Q: What is the target, and where does the binder sit?

A: The target is an XRE family transcriptional regulator, or possibly one domain of it. Proteins of this family typically bind DNA through a helix-turn-helix fold.

Target sequence: MLRQQFSEILLQQKIERGYTYKYISEESGIPLTTVRYALNGGGNVGINVFDKLFDFFEISVNFDVGKGAYFLT

The site is mostly helical. Target Leu11 and Ile15 offer a greasy patch, and around them lie polar Gln4, Ser7, Gln12 and Asn40, acidic Glu8 and Glu16, and basic Arg36. The binder is a nanobody, numbered here sequentially along its chain.

Starting binder: QVQLQESGGGLVQPGGSLRLSCAASGTIADMLLLGWYRQAPGKERELVASISRSLRTNYAESVEGRFTISRDNVKNTLYLQMNSLKPEDTAMYYCRDFVSESWGQGTQVTVSS

Structure prediction before any mutation:
């Protein structure tokens, strides 16, 4: 699931950088409970929250749009 | 509340290998991020390796190329394969579930010349 992969990436980055949830919340402006939900794969967190978190972590997200579906029809 | 138990530590000569295991009370396949920390006497606990549910791994620079973290969802176990061990790897090793923030009891690894 794409949302779960976003949570995995963000949580791993938090751990690698030694950040607390509180620090992320304070510096990003996102409420603490929302930061916890987004990083822990729980709750129905909107894509705009993930956008803000990727911006906070300075992570670029790139998608490779394959030829699969068009190619198969 | 996730409970974690490490095993597989011991005394080993420099250059040797050990494989640590971590058993969990929960289903490992559902755990988003798992990892290993170590704590040498007089030092703070440091992150050694992490592995996501999608199998994305990160390693501390000091162990990269020598240690391999893995997860086996069939056996419900987290592993740390430690090769080319050095005296500096001597520490108590802990596994952690980063979502529940649970720690294990630790398993001692001693690398002695």
């Amino acid at each position: 699931m794409l949302r779960q992969q976003f949570s995995e990436i963000l949580l791993q980055q938090k751990i690698e950088r030694g950040y607390t949830y509180k620090y992320i919340s304070e510096e990003s402006g996102i409420p603490l409970t929302t930061v916890r939900y987004a990083l822990n794969g729980g709750g129905n967190v909107g894509i705009n929250v993930f956008d803000k978190l990727f911006d906070f972590f300075e992570i670029s997200v790139n998608f490779d749009v394959g030829k699969g579906a068009y190619f198969l029809t | 509340q996730v409970q974690l138990q490490e095993s597989g530590g011991g005394l080993v000569q420099p250059g040797g290998s050990l494989r640590l295991s971590c058993a969990a009370s929960g289903t490992i396949a559902d755990m988003l991020l798992l990892g290993w920390y170590r704590q040498a006497p007089g030092k703070e606990r440091e992150l050694v390796a992490s592995i996501s549910r999608s199998l994305r791994t990160n390693y501390a620079e000091s162990v990269e190329g020598r240690f391999t973290i893995s997860r086996d969802n069939v056996k419900n176990t987290l592993y740390l394969q430690m090769n080319s061990l050095k005296p500096e790897d001597t520490a108590m090793y802990y596994c952690r579930d980063f979502v529940s923030e649970s720690w294990g009891q630790g398993t001692q690894v001693t690398v002695s010349s």

In the starting model, three binder loops and one framework residue meet this surface. From CDR1, Leu32 lies against target Ser7, Glu8 and Asn40, while Leu33 covers Leu11, Gln12 and Ile15. In CDR2, Ser50, Ser52, Arg53, Ser54, Arg56 and Asn58 form hydrogen bonds with the target's glutamines and acids. In CDR3, Phe98 touches Ile15, Val99 touches Asn40, and Glu101 forms a salt bridge with Arg36. Framework Leu47 also rests on Ile15.

Every structure and every outcome below is computed, not measured in a laboratory. Each candidate is compared with the parent, meaning the best design at that point.

Q: The first candidate carries Ser54Lys + Val99His, one mutation in CDR2 and one in CDR3. What becomes of the interface?

A: The pair is predicted to be strongly deleterious, and the parent stays. Ser54 had hydrogen-bonded to target Glu8 through both backbone and side chain, and Val99 had touched Asn40. The model finds no dependable placement for the new version, so there are no new contacts to compare. Lysine's charge should suit Glu8, so charge does not explain the drop, and the two mutations cannot be separated.

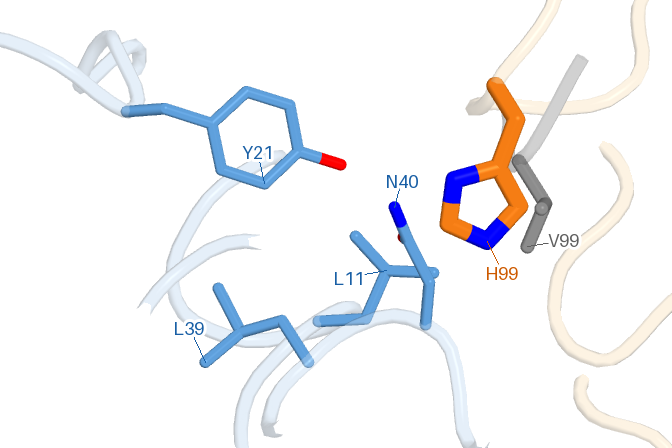
Val99His laid onto the parent's pose, with the old side chain gray, the new one orange, and target Leu11, Tyr21, Leu39 and Asn40 blue. Throughout, dashed lines are the polar contacts of just the one model drawn; the text follows the consensus of the predictions, so the two can differ.

Q: Arg53Lys swaps one positively charged CDR2 side chain for another. Does the exchange matter?

A: Computed binding goes up, and Lys53 is carried forward. Arg53 had hydrogen-bonded to target Gln4; Lys53 rests against Gln4 instead, and its backbone hydrogen-bonds to Glu8. Phe98 also reaches Leu11, although Arg56 loses its contacts with Gln12 and Asn58 its hydrogen bond to Glu16. Since the charge is unchanged, the gain may come from lysine's different size and shape.

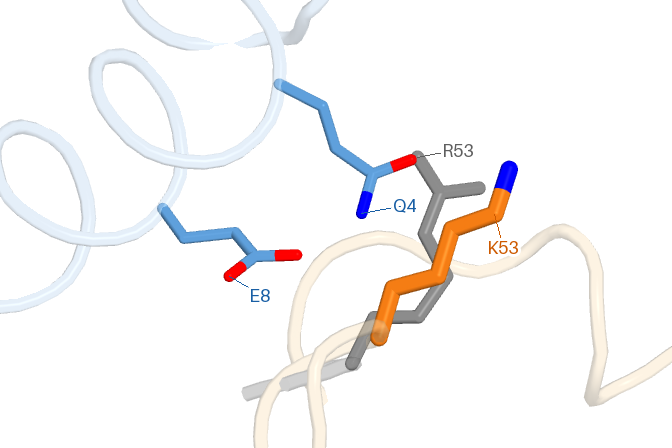
Arg53Lys beside target Gln4 and Glu8.

Q: Ser52Thr + Ser54Gly adds a methyl group at one CDR2 position and removes a side chain at another. Where does the balance fall?

A: It is predicted to be neutral, so the parent keeps Ser52 and Ser54. Thr52 holds the hydrogen bond to target Glu8 and adds contact with Gln12. Gly54 keeps only the backbone hydrogen bond to Glu8, having no side chain to make the other. A small gain and a small loss may cancel here, but the pair does not show each one's share.

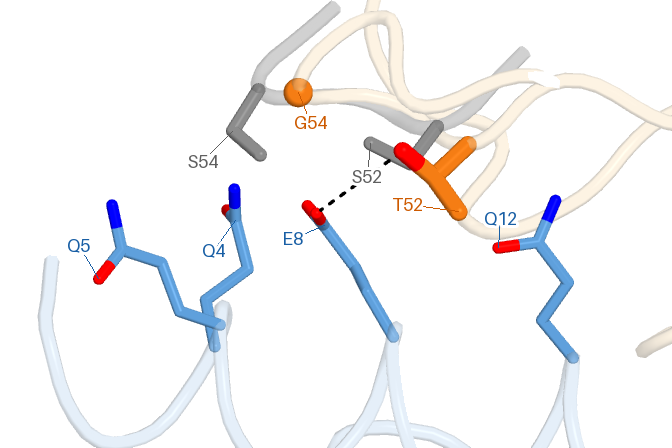
Ser52Thr and Ser54Gly near target Gln4, Gln5, Glu8 and Gln12.

Q: Arg56Asn + Phe98Tyr shortens a CDR2 side chain and gives a CDR3 ring a hydroxyl group. How does the candidate fare?

A: The modelled interaction gets much weaker, and neither mutation is kept. Arg56 had lain against target Ile9, whereas Asn56 only grazes Glu8. Phe98 had touched Leu11 and Ile15, and Tyr98 keeps only Ile15. New hydrogen bonds from Lys53 and Ser54 to Gln4 do not make up the difference. Tyrosine's polar hydroxyl may sit poorly beside a greasy patch, though the asparagine could be equally to blame.

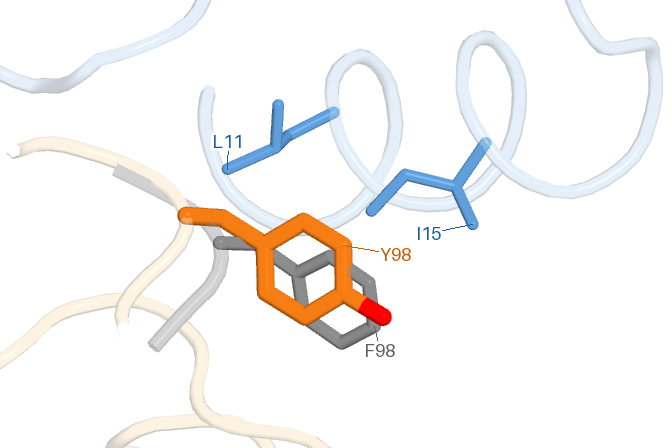
Phe98Tyr facing target Leu11 and Ile15.

Q: Leu33Ile + Ser52Thr reshapes a greasy CDR1 side chain and brings threonine back at position 52. What does the model make of it?

A: This candidate comes out far behind in the prediction, and the parent is unchanged. Ile33 still covers target Leu11 and Gln12 and even adds Ile15, while Thr52 keeps its bond to Glu8. Elsewhere, Ser50 loses its hydrogen bond to Gln12. Threonine was also present in the neutral pair above, so suspicion falls on isoleucine, whose branched shape may fit less well. That remains an inference.

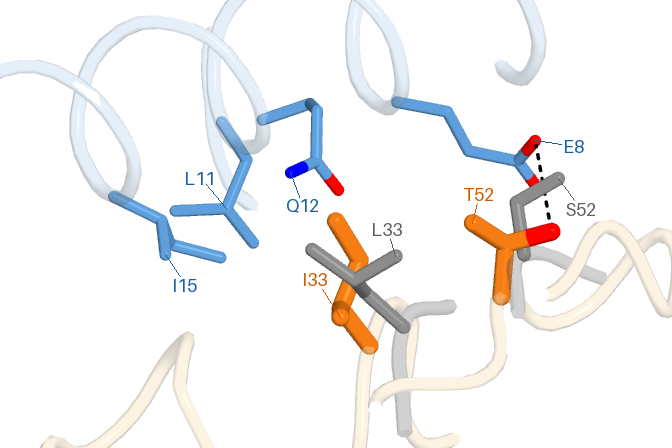
Leu33Ile and Ser52Thr beside target Glu8, Leu11, Gln12 and Ile15.

Q: Ser52Thr + Tyr59His pairs the same threonine with a change at a CDR2 position that has no lasting contact with the target. Which way does it go?

A: It is predicted to be beneficial, and both mutations join the parent. Thr52 keeps its hydrogen bond to target Glu8 and gains contact with Gln12, perhaps through its extra methyl group. Lys53 now hydrogen-bonds to Gln4, and the backbone of Arg56 to Gln12. His59 touches the target no more than Tyr59 did, so the contacts give it no clear role, and the credit cannot be divided.

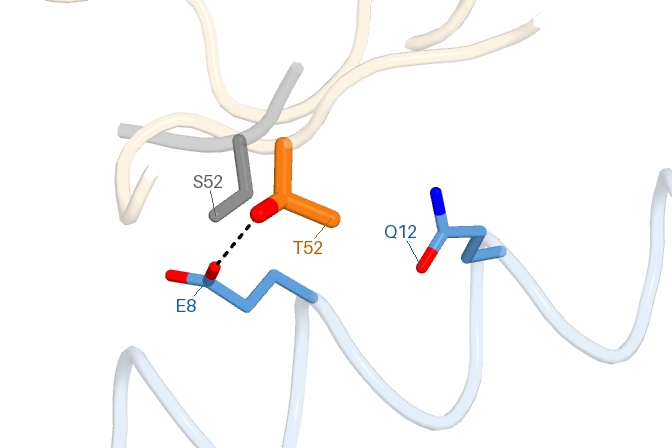
Ser52Thr next to target Glu8 and Gln12.

Q: Leu32Lys puts a positive charge in CDR1, near target Glu8. Is that a good trade?

A: No: computed binding drops sharply, and Leu32 stays. Lys32 still lies against target Ser7, Glu8 and Asn40 and adds Leu11 and Leu39, but Lys53 loses its contacts with Gln4. The likely reason is polarity, since a charged group is costly to bury against greasy neighbors, even with an acid close by.

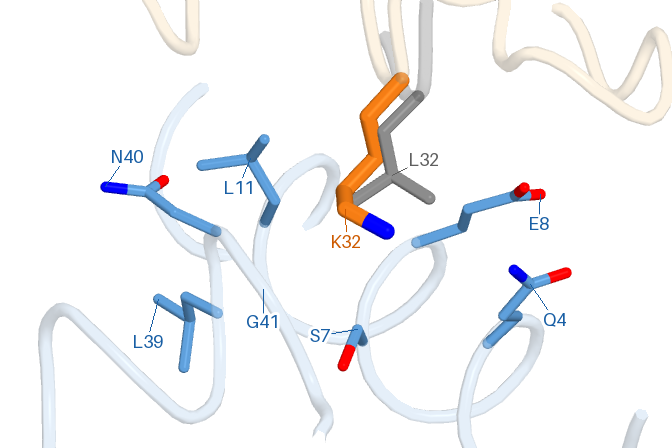
Leu32Lys among target Gln4, Ser7, Glu8, Leu11, Leu39, Asn40 and Gly41.

Q: Leu32Phe + Asn58Tyr introduces two aromatic rings, one in CDR1 and one in CDR2. Do they help?

A: The pair is predicted to be strongly deleterious and is dropped. Phe32 keeps all of leucine's contacts and adds target Gly41. Tyr58, however, only leans on Glu16, whereas Asn58 had hydrogen-bonded to Glu16 and touched Gln12. Losing that polar contact is a plausible cause, though the phenylalanine is not cleared.

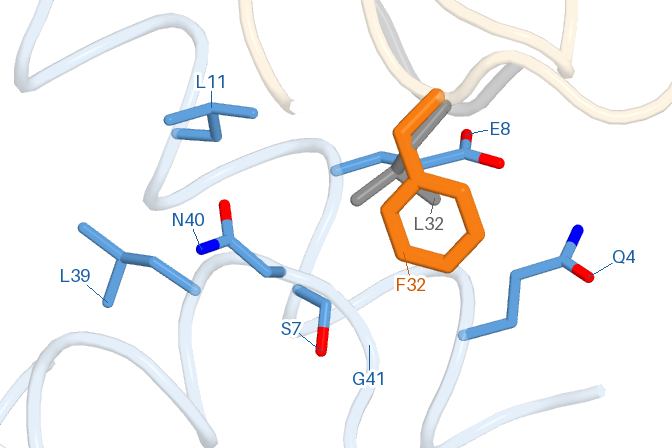
Leu32Phe among target Gln4, Ser7, Glu8, Leu11, Leu39, Asn40 and Gly41.

Q: Ile51Arg + Phe98Trp places a charge at a CDR2 position that just grazes target Gln12, and a larger ring in CDR3. What follows?

A: The candidate falls far behind in the prediction, and the parent holds. Phe98 had rested on target Ile15, but the model gives no trustworthy position for either new side chain. Both are bulkier than what they replace, so crowding is possible, but the contacts cannot confirm it or say which is responsible.

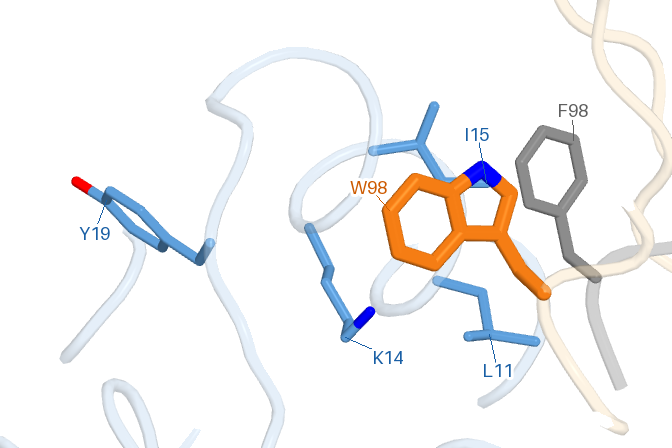
Phe98Trp near target Leu11, Lys14, Ile15 and Tyr19.

Q: Thr52Asp, a single mutation, gives position 52 a negative charge. How does target Glu8 receive it?

A: Badly: the modelled interaction becomes far weaker, and Thr52 remains. Threonine had hydrogen-bonded to Glu8 and touched Gln12, whereas the aspartate version has no reliable placement. Two negative charges facing each other should repel, which is the simplest reading.

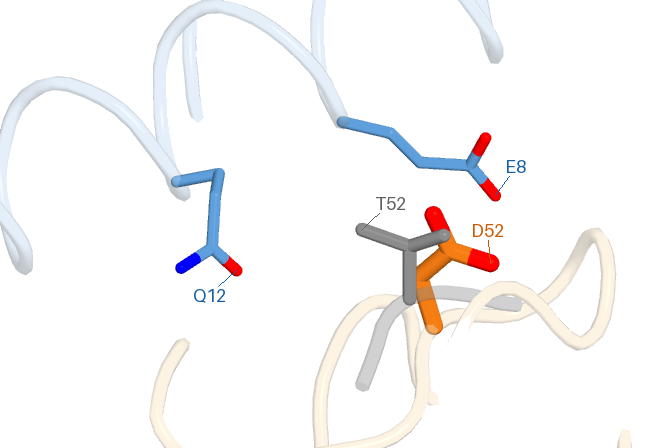
Thr52Asp facing target Glu8 and Gln12.

Q: Thr52Ser + Lys53Arg returns two CDR2 positions to their starting residues. Does the prediction notice?

A: It does, and computed binding goes down, so Thr52 and Lys53 stay. Ser52 keeps the hydrogen bond to target Glu8 but loses contact with Gln12, consistent with its missing methyl group. Arg53 still hydrogen-bonds to Gln4 but no longer rests against it. The result agrees with the earlier gains at these positions, without dividing the loss between them.

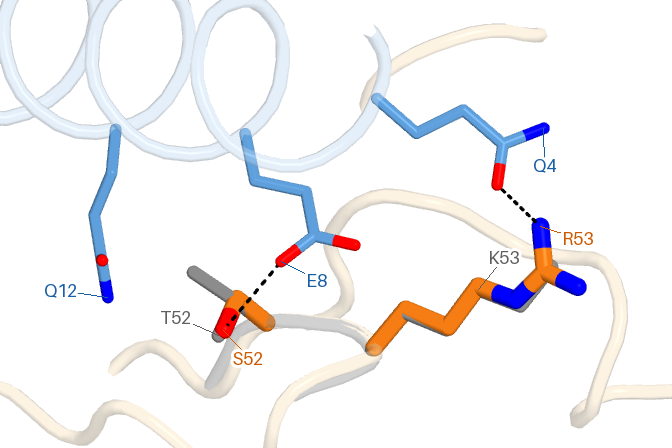
Thr52Ser and Lys53Arg near target Gln4, Glu8 and Gln12.

Q: Asn58Gln + Phe98Val lengthens a CDR2 amide by one carbon and replaces a CDR3 ring with a small greasy side chain. What is the effect?

A: The candidate comes out ahead in the prediction, and both mutations are carried forward. Gln58 repeats asparagine's contacts, touching target Gln12 and hydrogen-bonding to Glu16. Val98 meets both Leu11 and Ile15, where Phe98 had met only Ile15. A compact greasy side chain may suit that patch, but the two mutations are not tested apart.

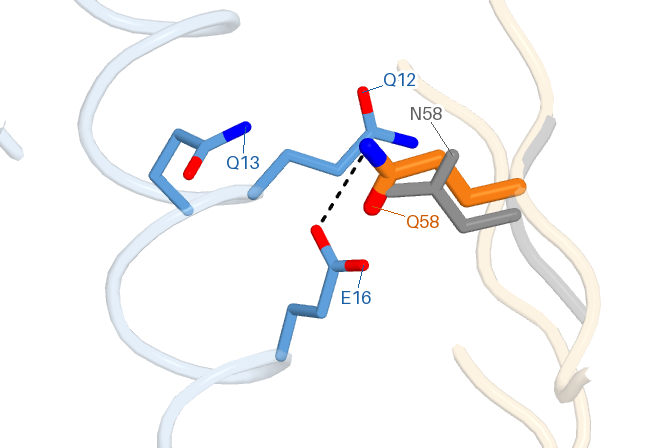
Asn58Gln beside target Gln12, Gln13 and Glu16.

Q: Leu32Phe + Val99Ile enlarges two greasy side chains, in CDR1 and CDR3. Is more surface better?

A: Not here: the pair is predicted to be deleterious, and the parent stands. Phe32 adds target Leu11 and Gly41 to leucine's contacts, and Ile99 adds Leu11 to valine's contact with Asn40. The contact list grows while the prediction falls, so the contacts do not explain the result. Strain from the extra bulk is one possibility.

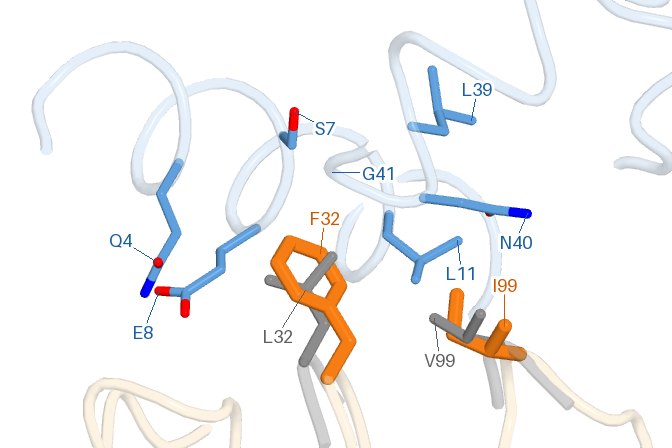
Leu32Phe and Val99Ile among target Gln4, Ser7, Glu8, Leu11, Leu39, Asn40 and Gly41.

Q: Thr52Tyr sets a large aromatic ring where a small hydroxyl-bearing side chain had been. Can the site take it?

A: The prediction says no, by a wide margin, and Thr52 is retained. The parent's threonine hydrogen-bonds to target Glu8, but the tyrosine version has no dependable pose. Tyrosine also carries a hydroxyl, so size is the likelier problem.

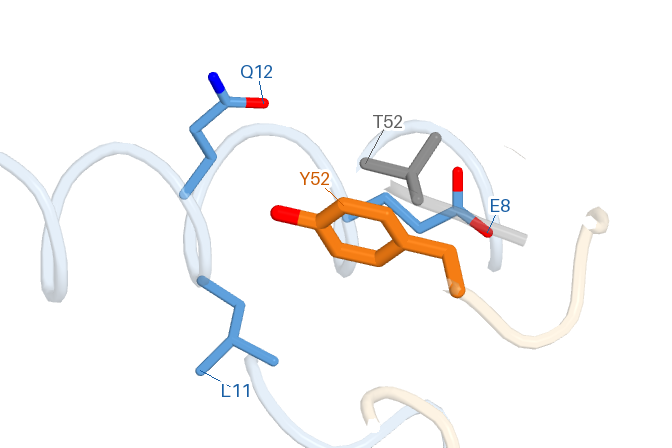
Thr52Tyr near target Glu8, Leu11 and Gln12.

Q: Ile51Phe swaps one greasy side chain for a larger one at the edge of the contact. Does it register?

A: Yes, computed binding goes down, and Ile51 stays. Both residues merely skim target Gln12, and Ser54 even gains a hydrogen bond to Gln4. The contacts therefore leave the loss unexplained; the ring's added size may disturb the binder itself.

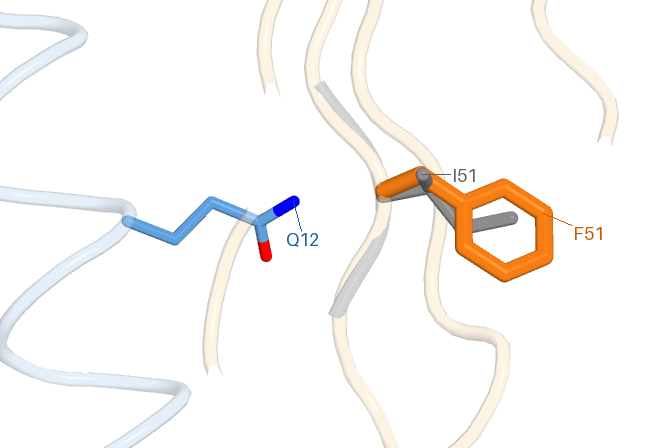
Ile51Phe close to target Gln12.

Q: Ser50Thr + Val99Asp adds a methyl group in CDR2 and a negative charge in CDR3. How does the parent compare?

A: The parent is far ahead, as this candidate is predicted to be strongly deleterious. Ser50 had hydrogen-bonded to target Gln12 and Val99 had touched Asn40, but neither replacement is placed reliably. Exchanging a greasy valine for a charged aspartate may be the larger disturbance, though the pair leaves that open.

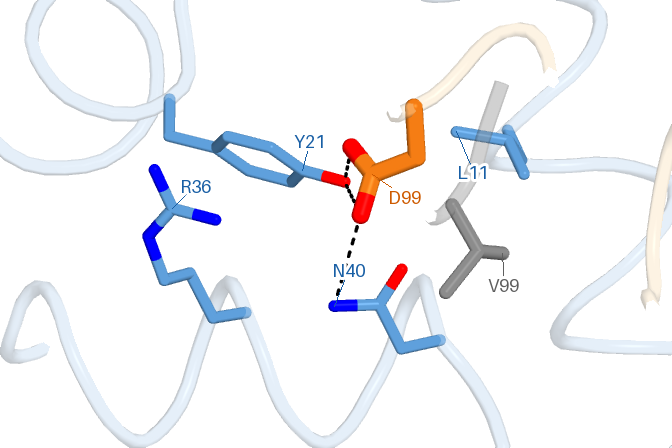
Val99Asp near target Leu11, Tyr21, Arg36 and Asn40.

Q: Which design stands at the end?

A: The overall best is the parent carrying Ser52Thr + Arg53Lys + Asn58Gln + Tyr59His + Phe98Val, which comes out far ahead of the starting binder in the prediction.

Final binder: QVQLQESGGGLVQPGGSLRLSCAASGTIADMLLLGWYRQAPGKERELVASITKSLRTQHAESVEGRFTISRDNVKNTLYLQMNSLKPEDTAMYYCRDVVSESWGQGTQVTVSS

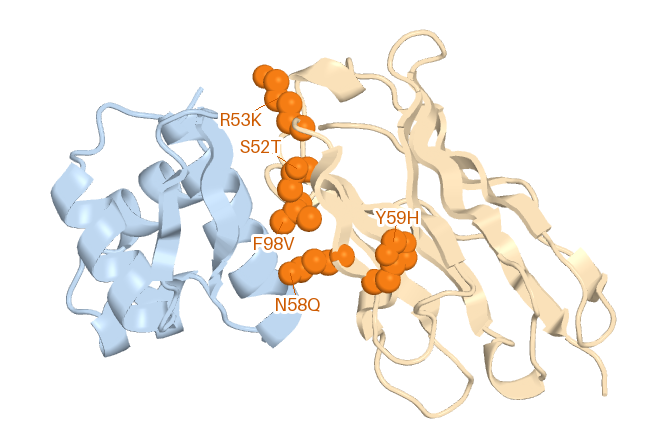
The whole final complex, target pale blue and binder pale orange, with the side chains that differ from the start shown as orange spheres.

Q: What does this target want from a binder?

A: The predictions favor a greasy center with a polar rim. Against target Leu11 and Ile15, they favor leucine at position 33 and a compact valine at 98; tyrosine and tryptophan at 98 fell far behind, though always with a partner mutation. Leucine suits position 32: lysine alone failed badly there, and phenylalanine trailed in two pairs. Valine at 99 outlasted histidine, isoleucine and aspartate, again only in pairs.

Facing Glu8, position 52 calls for a small, uncharged side chain that can hydrogen-bond. Threonine looks slightly preferable to serine, while aspartate and tyrosine each failed alone. Lysine at 53 is favored over arginine beside Gln4, and serine at 54 serves Glu8 well, with glycine perhaps tolerable. At 58, an amide that reaches Gln12 and Glu16 is favored over tyrosine, with some doubt because tyrosine came with another mutation. Ser50, Ile51 and Arg56 are best left alone on this evidence, while Leu47 and Glu101 make useful contacts but were never varied.

What the predictions advise against is negative charge facing Glu8, charge in the greasy center, and bulk added merely to gain contacts.